Engineer: A binder for this 2Fe-2S iron-sulfur cluster binding domain-containing protein from Clostridia faces a surface where hydrophobic and charged side chains lie close together. How does a nanobody cover the former without stranding the latter away from water?

The target sequence is: MGIKVRFISEVEIKTGKTALKAAKEAGIKLKDSCDGKGKCGKCIVKILDGQASEPTKEEKKLLKENELRDGFRLACQVELLEDTVIGLVND

The starting nanobody is: EVQLVESGGGLVQPGGSLTLSCAASGFTFSDVYMAWYRQAPGKKRELVAFINKNGEIYYMDSVKGRFTISRDNAKNSVYLQMNSLRAEDTAVYYCAAFDMSRRSLSWGQGTLVTVSS

Predicted structure:
């Protein structure tokens, strides 16, 4: 069963895919200068609504604990588990 | 110090209207997304609507067509016009501000909206 992910437009993806994958399928270009390896910290998004995966080791290295708790994530790392709404840095 | 102060909550009959206001201070208001969330008794806090710094707006399906979010950067304020209210809209409504570049999130204390005949 697919889940819906909304940025300003909407795309349907399979559960467990990353926010970066969803953005690419929606035609939204995010910075990912480290090819999605989670090391550059340039793909930051905010999970505005919806459940996502637990923070990865890479995310914990680049984002503070309070930022992760508040829903700031690396798009290349965070996997989306239900319908979500995501805020973009460059909106 | 960042402060968000909601107002405008109250008791209203089904089909009625309310306007919620949120006055913000302590940050550069034009640089942040503003949002309204709500929390009904026994339920998790849920997004209602947001408006980004460029004025782009999103509504959850449950409120689309009935609620209108707006912002006034000159007054450092965000508003939620709620029309055609239903009992399921009863909740504490929270104003939130988030700054993607600073990776910060701030909450107001909430204002109660009760929709009951």
């Amino acid at each position: 069963m697919g889940i819906k992910v909304r940025f300003i437009s909407e795309v349907e993806i399979k559960t467990g895919k990353t926010a970066l994958k969803a953005a690419k399928e929606a035609g939204i270009k995010l910075k990912d200068s480290c090819d999605g390896k989670g090391k550059c910290g340039k793909c930051i998004v905010k999970i505005l609504d919806g459940q996502a995966s637990e923070p990865t080791k890479e995310e914990k290295k680049l984002l503070k604990e309070n930022e992760l708790r508040d829903g700031f994530r690396l798009a290349c790392q965070v996997e989306l588990l239900e319908d979500t709404v995501i805020g973009l840095v460059n909106d | 110090e960042v402060q968000l102060v909601e107002s405008g909550g109250g008791l209203v009959q089904p089909g009625g209207s309310l306007t919620l206001s949120c006055a913000a201070s302590g940050f550069t208001f034009s640089d942040v997304y503003m949002a309204w969330y709500r929390q009904a008794p026994g339920k998790k806090r849920e997004l209602v609507a947001f408006i980004n710094k460029n004025g782009e707006i999103y509504y959850m399906d449950s409120v689309k067509g009935r609620f209108t979010i707006s912002r006034d950067n000159a007054k450092n304020s965000v508003y939620l016009q709620m029309n055609s209210l239903r009992a399921e809209d009863t909740a504490v409504y929270y104003c939130a501000a988030f700054d993607m570049s600073r990776r910060s999130l701030s909450w107001g204390q909430g204002t109660l909206v009760t929709v009951s005949s």

Analyst: Each variant tests that against the incumbent, the best design so far. All structures and outcomes here are computed, and no experiment supports them. Numbering runs sequentially along each chain, without an antibody scheme, and substitutions are always in the binder.

Engineer: Take F50→L/N54→L in CDR2. F50 rests on target L48, and N54 hydrogen-bonds to the backbone of target D91.

Analyst: The pair is predicted to be neutral, so the start remains the incumbent. L50 keeps the packing, while L54 loses the bond, which appears dispensable.

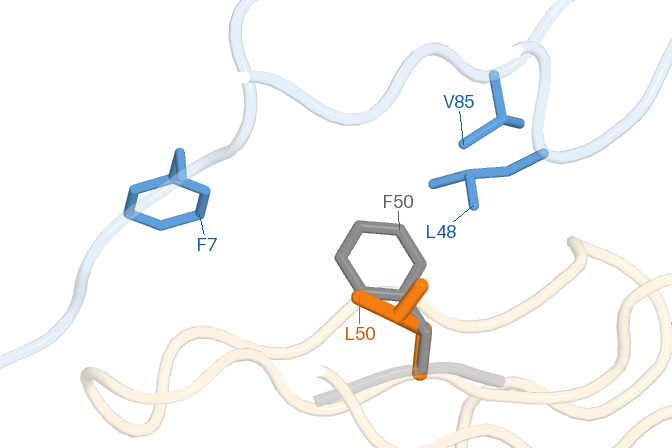
F50→L near target F7, L48 and V85, with the old side chain gray, the new one orange and target residues blue. Only one of the repeated predictions is pictured each time, with dashes for its possible hydrogen bonds; a bond that most other predictions lack is treated as absent in the text.

Engineer: What about Y33→F in CDR1? Y33 hydrogen-bonds to the target's L88 backbone, and both bonds to and packs against target D91.

Analyst: Predicted affinity holds steady. F33 lies against target G87 and L88, perhaps offsetting the lost hydrogen bonds with packing.

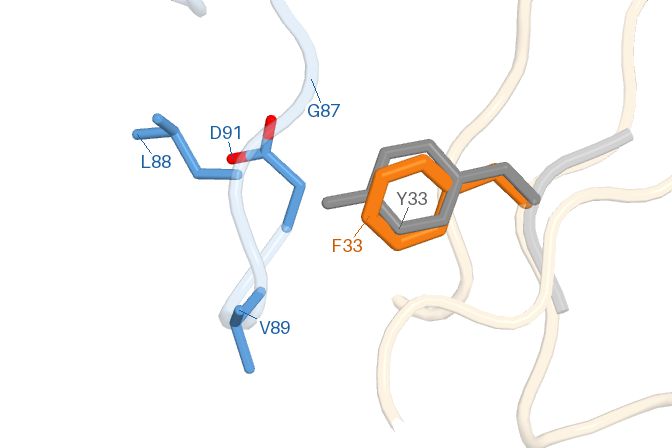
Y33→F beside target G87, L88, V89 and D91.

Engineer: And Y33→H, replacing that same tyrosine?

Analyst: It is predicted to be neutral too. H33 touches target D91 without either hydrogen bond, suggesting those bonds contribute little.

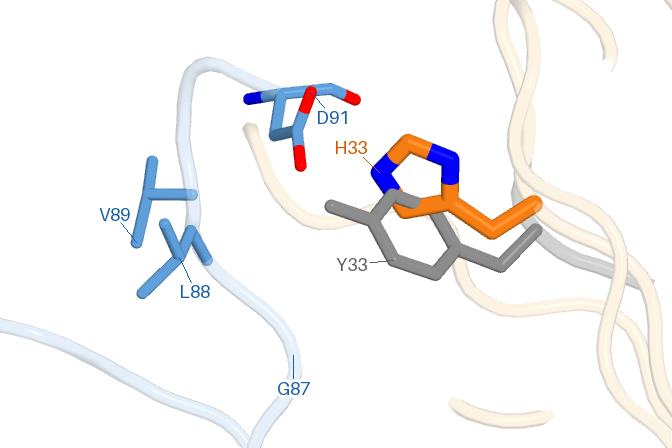
Y33→H beside target G87, L88, V89 and D91.

Engineer: Consider Y58→K/R103→W. Y58 in CDR2 contacts target R6 and V85. R103 in CDR3 lies against target I44, L63 and F72 and salt-bridges E67.

Analyst: This is predicted to destabilize the complex severely, and no reliable binding geometry emerges. Lysine may repel target R6, or tryptophan may be too bulky, but the effects cannot be separated.

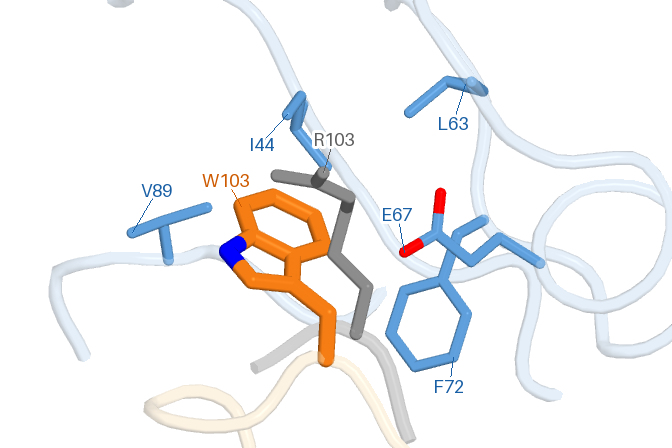
R103→W, overlaid on the earlier design's pose, among target I44, L63, E67 and F72.

Engineer: How does Y33→P fare, where tyrosine meets target L88 and D91?

Analyst: It underperforms in silico, and its placement is uncertain. Since other replacements are tolerated, proline's backbone constraint probably distorts CDR1.

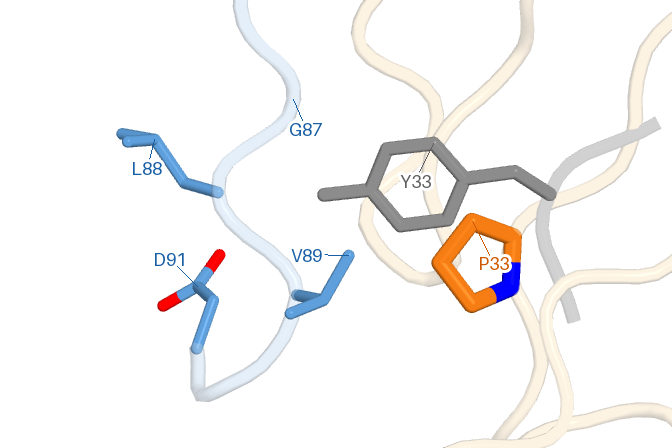
Y33→P with target G87, L88, V89 and D91.

Engineer: S104 in CDR3 only grazes target F72. What does S104→Y do?

Analyst: Predicted affinity is essentially unchanged. Even the larger ring hardly reaches target F72, so the position seems peripheral.

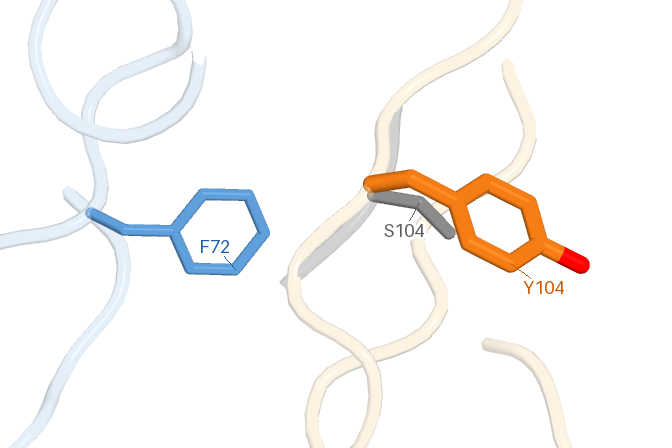
S104→Y near target F72.

Engineer: What of N52→D/R103→L? N52 in CDR2 touches target D91, and R103 holds its bridge to target E67.

Analyst: The variant is computed to be neutral. D52 has no lasting contact, while L103 loses the bridge but still meets target I44, E67 and F72. Aliphatic packing may matter more there than charge.

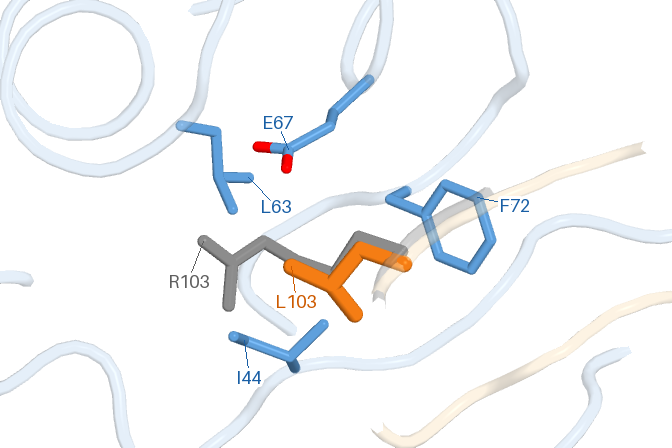
R103→L among target I44, L63, E67 and F72.

Engineer: And S104→D, at that glancing contact with target F72?

Analyst: It matches the incumbent in silico. The contact stays marginal, and several binder contacts with target D91 disappear without apparent cost.

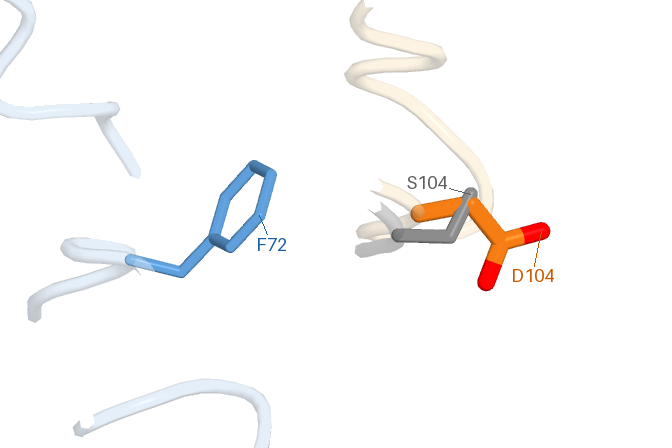
S104→D near target F72.

Engineer: Y33→R/R103→K replaces both the tyrosine on target L88 and D91 and the arginine bridging target E67.

Analyst: The prediction is neutral, leaving the start in place. R33 hydrogen-bonds to the target backbone at L88, V89 and D91. K103 retains arginine's packing without the bridge, again suggesting that packing suffices.

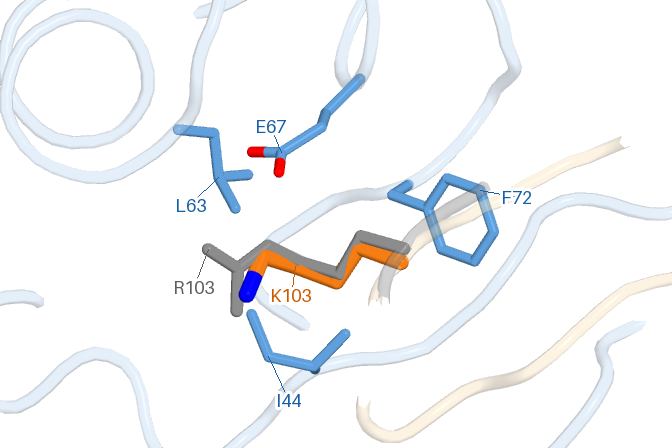
R103→K among target I44, L63, E67 and F72.

Engineer: Y33→D/F50→Y changes that tyrosine together with the ring on target L48.

Analyst: This is predicted to be beneficial and becomes the incumbent. D33 makes no steady contact, and Y50 stays on target L48. Binder K53 gains a salt bridge to target D91, and binder Y58 reaches target I8. Those indirect gains may explain the result, though neither substitution is isolated.

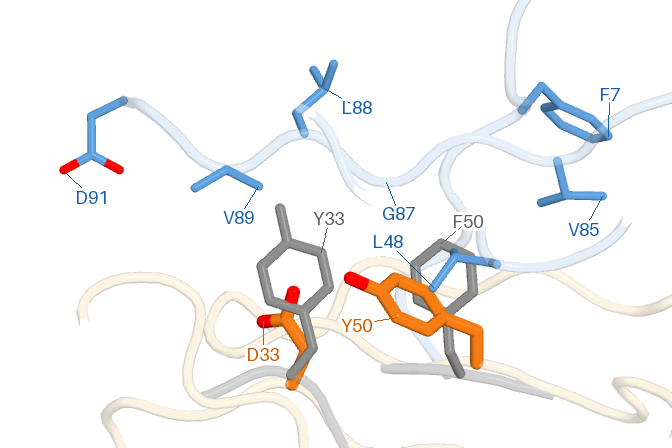
Y33→D/F50→Y with target L48, V85, L88 and D91.

Engineer: What follows from R102→E/S104→A? These CDR3 residues merely brush target E67 and F72, respectively.

Analyst: Predicted affinity stays level. Both replacements remain at the fringe, which probably explains why even a charge reversal is tolerated.

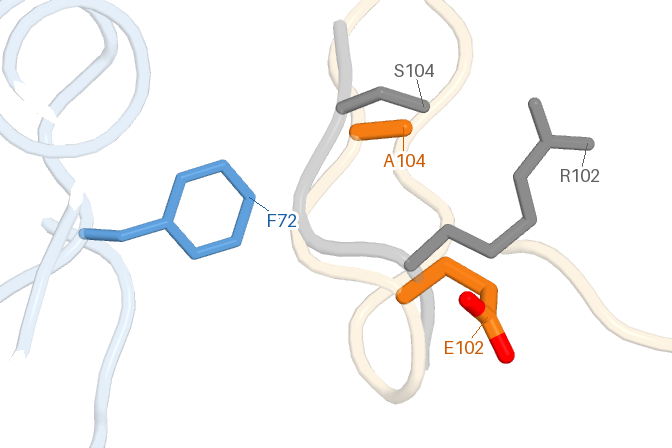
R102→E/S104→A near target F72.

Engineer: And Y58→L? The tyrosine now sits against target I8 and V85.

Analyst: It is predicted to stabilize the complex and is carried forward. L58 contacts target R6 and V85. Target R6 leaves binder E56 for a salt bridge with binder D61 and a hydrogen bond to the binder's Y59 backbone. The smaller side chain plausibly makes room for this rearrangement.

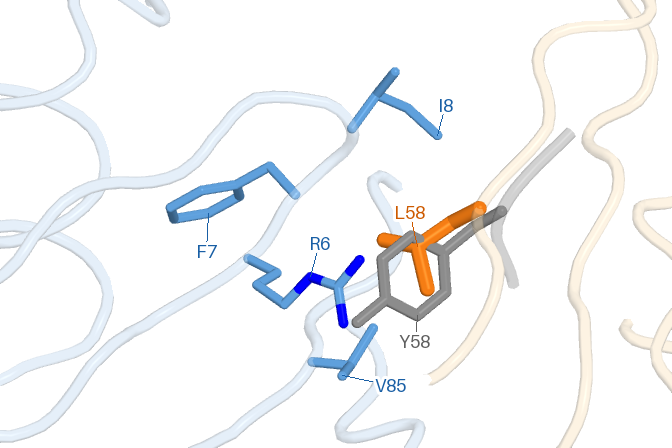
Y58→L beside target R6, F7, I8 and V85.

Engineer: L105 in CDR3 leans on target D70. How does L105→S compare?

Analyst: Predicted affinity increases, and serine joins the incumbent. It hydrogen-bonds to target K46 and D70, and its backbone also bonds to that aspartate. A small hydroxyl likely suits this charged edge.

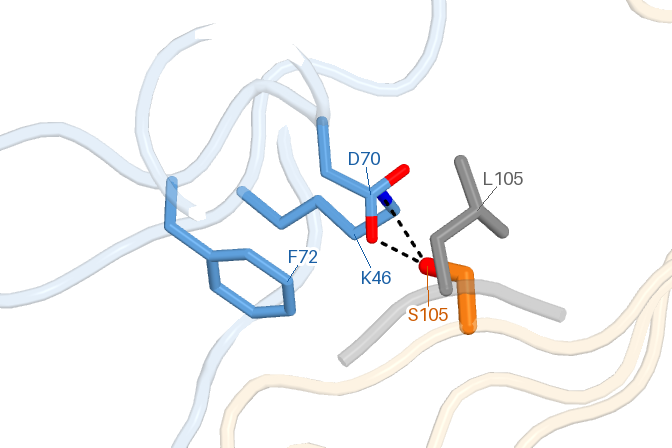
L105→S beside target K46, D70 and F72.

Engineer: Take I57→V/F98→W. I57 in CDR2 scarcely reaches target I8, while F98 in CDR3 covers target K46 and L48.

Analyst: Together they are predicted to be neutral and are not retained. V57 stays marginal, and W98 covers the same residues, so its extra bulk apparently adds little.

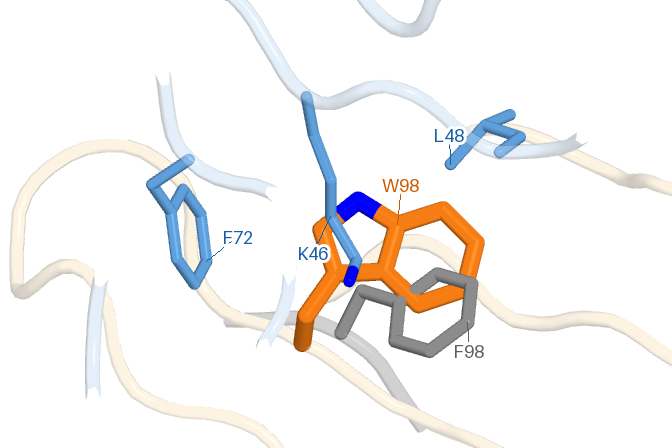
F98→W against target K46, L48 and F72.

Engineer: What about Y59→Q/M100→W? The Y59 backbone bonds to target R6, and M100 in CDR3 nestles among target K46, F72, G87 and V89.

Analyst: Predicted affinity decreases sharply. Q59 loses the bond, and binder Y50 and E56 leave target I8. W100 keeps methionine's partners and adds target L48. The rigid indole may push the interface out of register, but either substitution could be responsible.

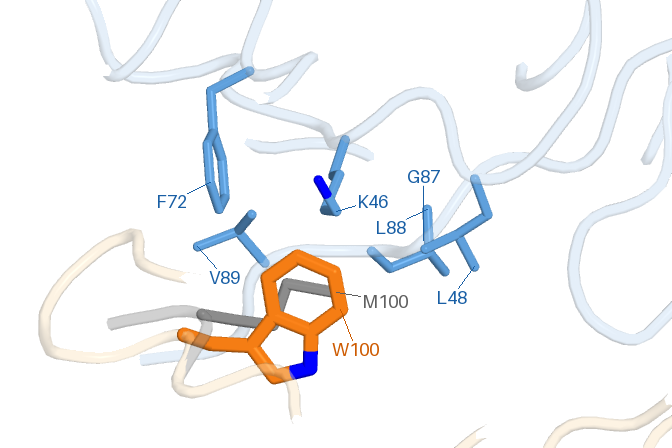
M100→W among target K46, L48, F72, G87 and V89.

Engineer: And R103→P? Arginine still spans target I44, L63, E67 and F72.

Analyst: It is computed to be unfavorable. Proline touches only target E67 and F72, with no salt bridge. Leucine and lysine variants tolerate losing that bridge, so backbone strain or lost contact with target I44 is the likelier cause.

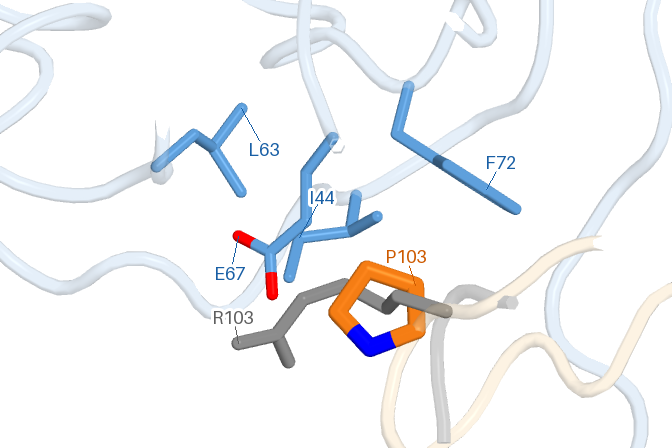
R103→P among target I44, L63, E67 and F72.

Engineer: F98→I/S105→L replaces the ring on target K46 and L48 and the serine bonded to target K46 and D70.

Analyst: It outperforms the incumbent in silico and replaces it. I98 contacts target K46 and F72, L105 rests on target K46 and D70, and binder M100 gains target V45 and L88. Only position 98 distinguishes this from the earlier Y58→L incumbent, so isoleucine appears to drive the gain, perhaps by letting CDR3 settle closer.

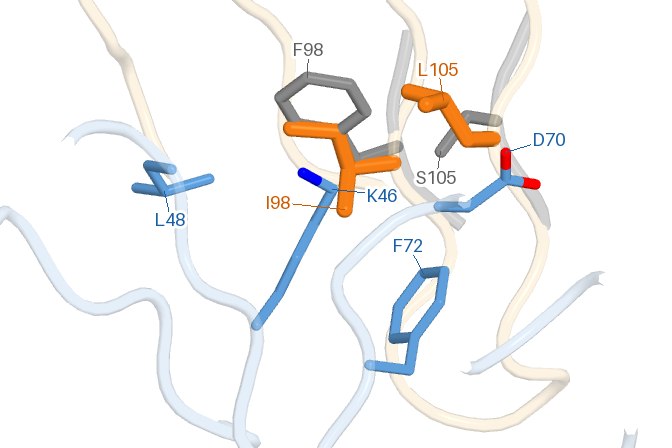
F98→I/S105→L with target K46, L48, D70 and F72.

Engineer: Consider R103→L/L105→E. R103 contacts target I44 and F72 and bridges E67, while L105 touches target K46 and D70.

Analyst: The pair is predicted to be deleterious. L103 keeps the packing without the bridge. E105 forms a salt bridge with target K46 but sits near the like charge of target D70. That repulsion is the likelier culprit, since L103 is tolerated in an earlier combination.

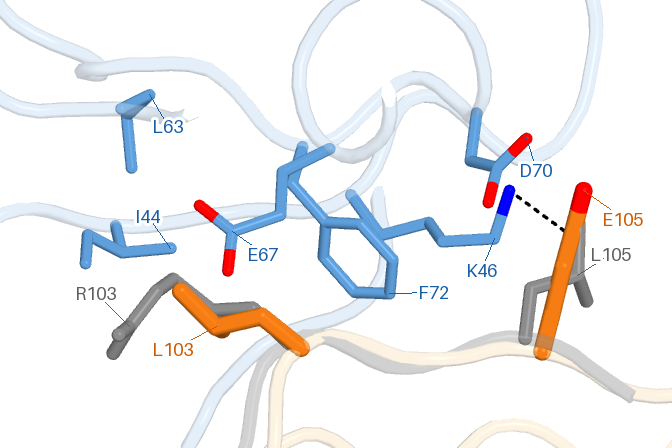
R103→L/L105→E with target I44, K46, E67, D70 and F72.

Engineer: Which design stands highest overall?

Analyst: The one carrying Y33→D/F50→Y/Y58→L/F98→I, with leucine restored at 105. It far outperforms the start in silico, and its interface is confidently predicted.

Its sequence is: EVQLVESGGGLVQPGGSLTLSCAASGFTFSDVDMAWYRQAPGKKRELVAYINKNGEILYMDSVKGRFTISRDNAKNSVYLQMNSLRAEDTAVYYCAAIDMSRRSLSWGQGTLVTVSS

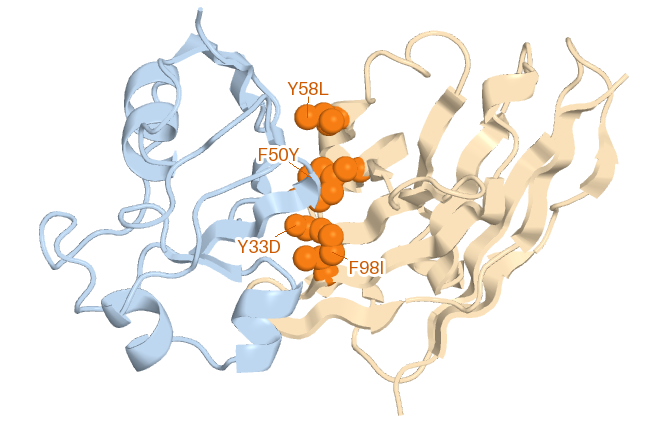
The final complex, with the target pale blue, the binder pale orange and side chains differing from the start as orange spheres.

Engineer: What does this target want from a binder?

Analyst: The predictions favor aliphatic packing bordered by polar partners. In CDR3, isoleucine at 98 and methionine at 100 cover target K46 and F72, while 103 needs enough reach to meet target I44, with charge apparently optional. In CDR2, leucine at 58 covers target I8 and V85, leaving target R6 to binder D61 and the Y59 backbone. Tyrosine at 50, favored together with aspartate at 33, covers target L48. Framework Y37 and L47 hydrogen-bond to target L48 and D49.

Binder positions 102 and 104 look permissive, and 105 accommodates serine or leucine, with serine preferred alongside F98. The predictions disfavor proline at 33 or 103. Less certainly, because they come in pairs, they also disfavor lysine at 58, glutamine at 59, tryptophan at 100 or 103, and glutamate at 105 beside target D70.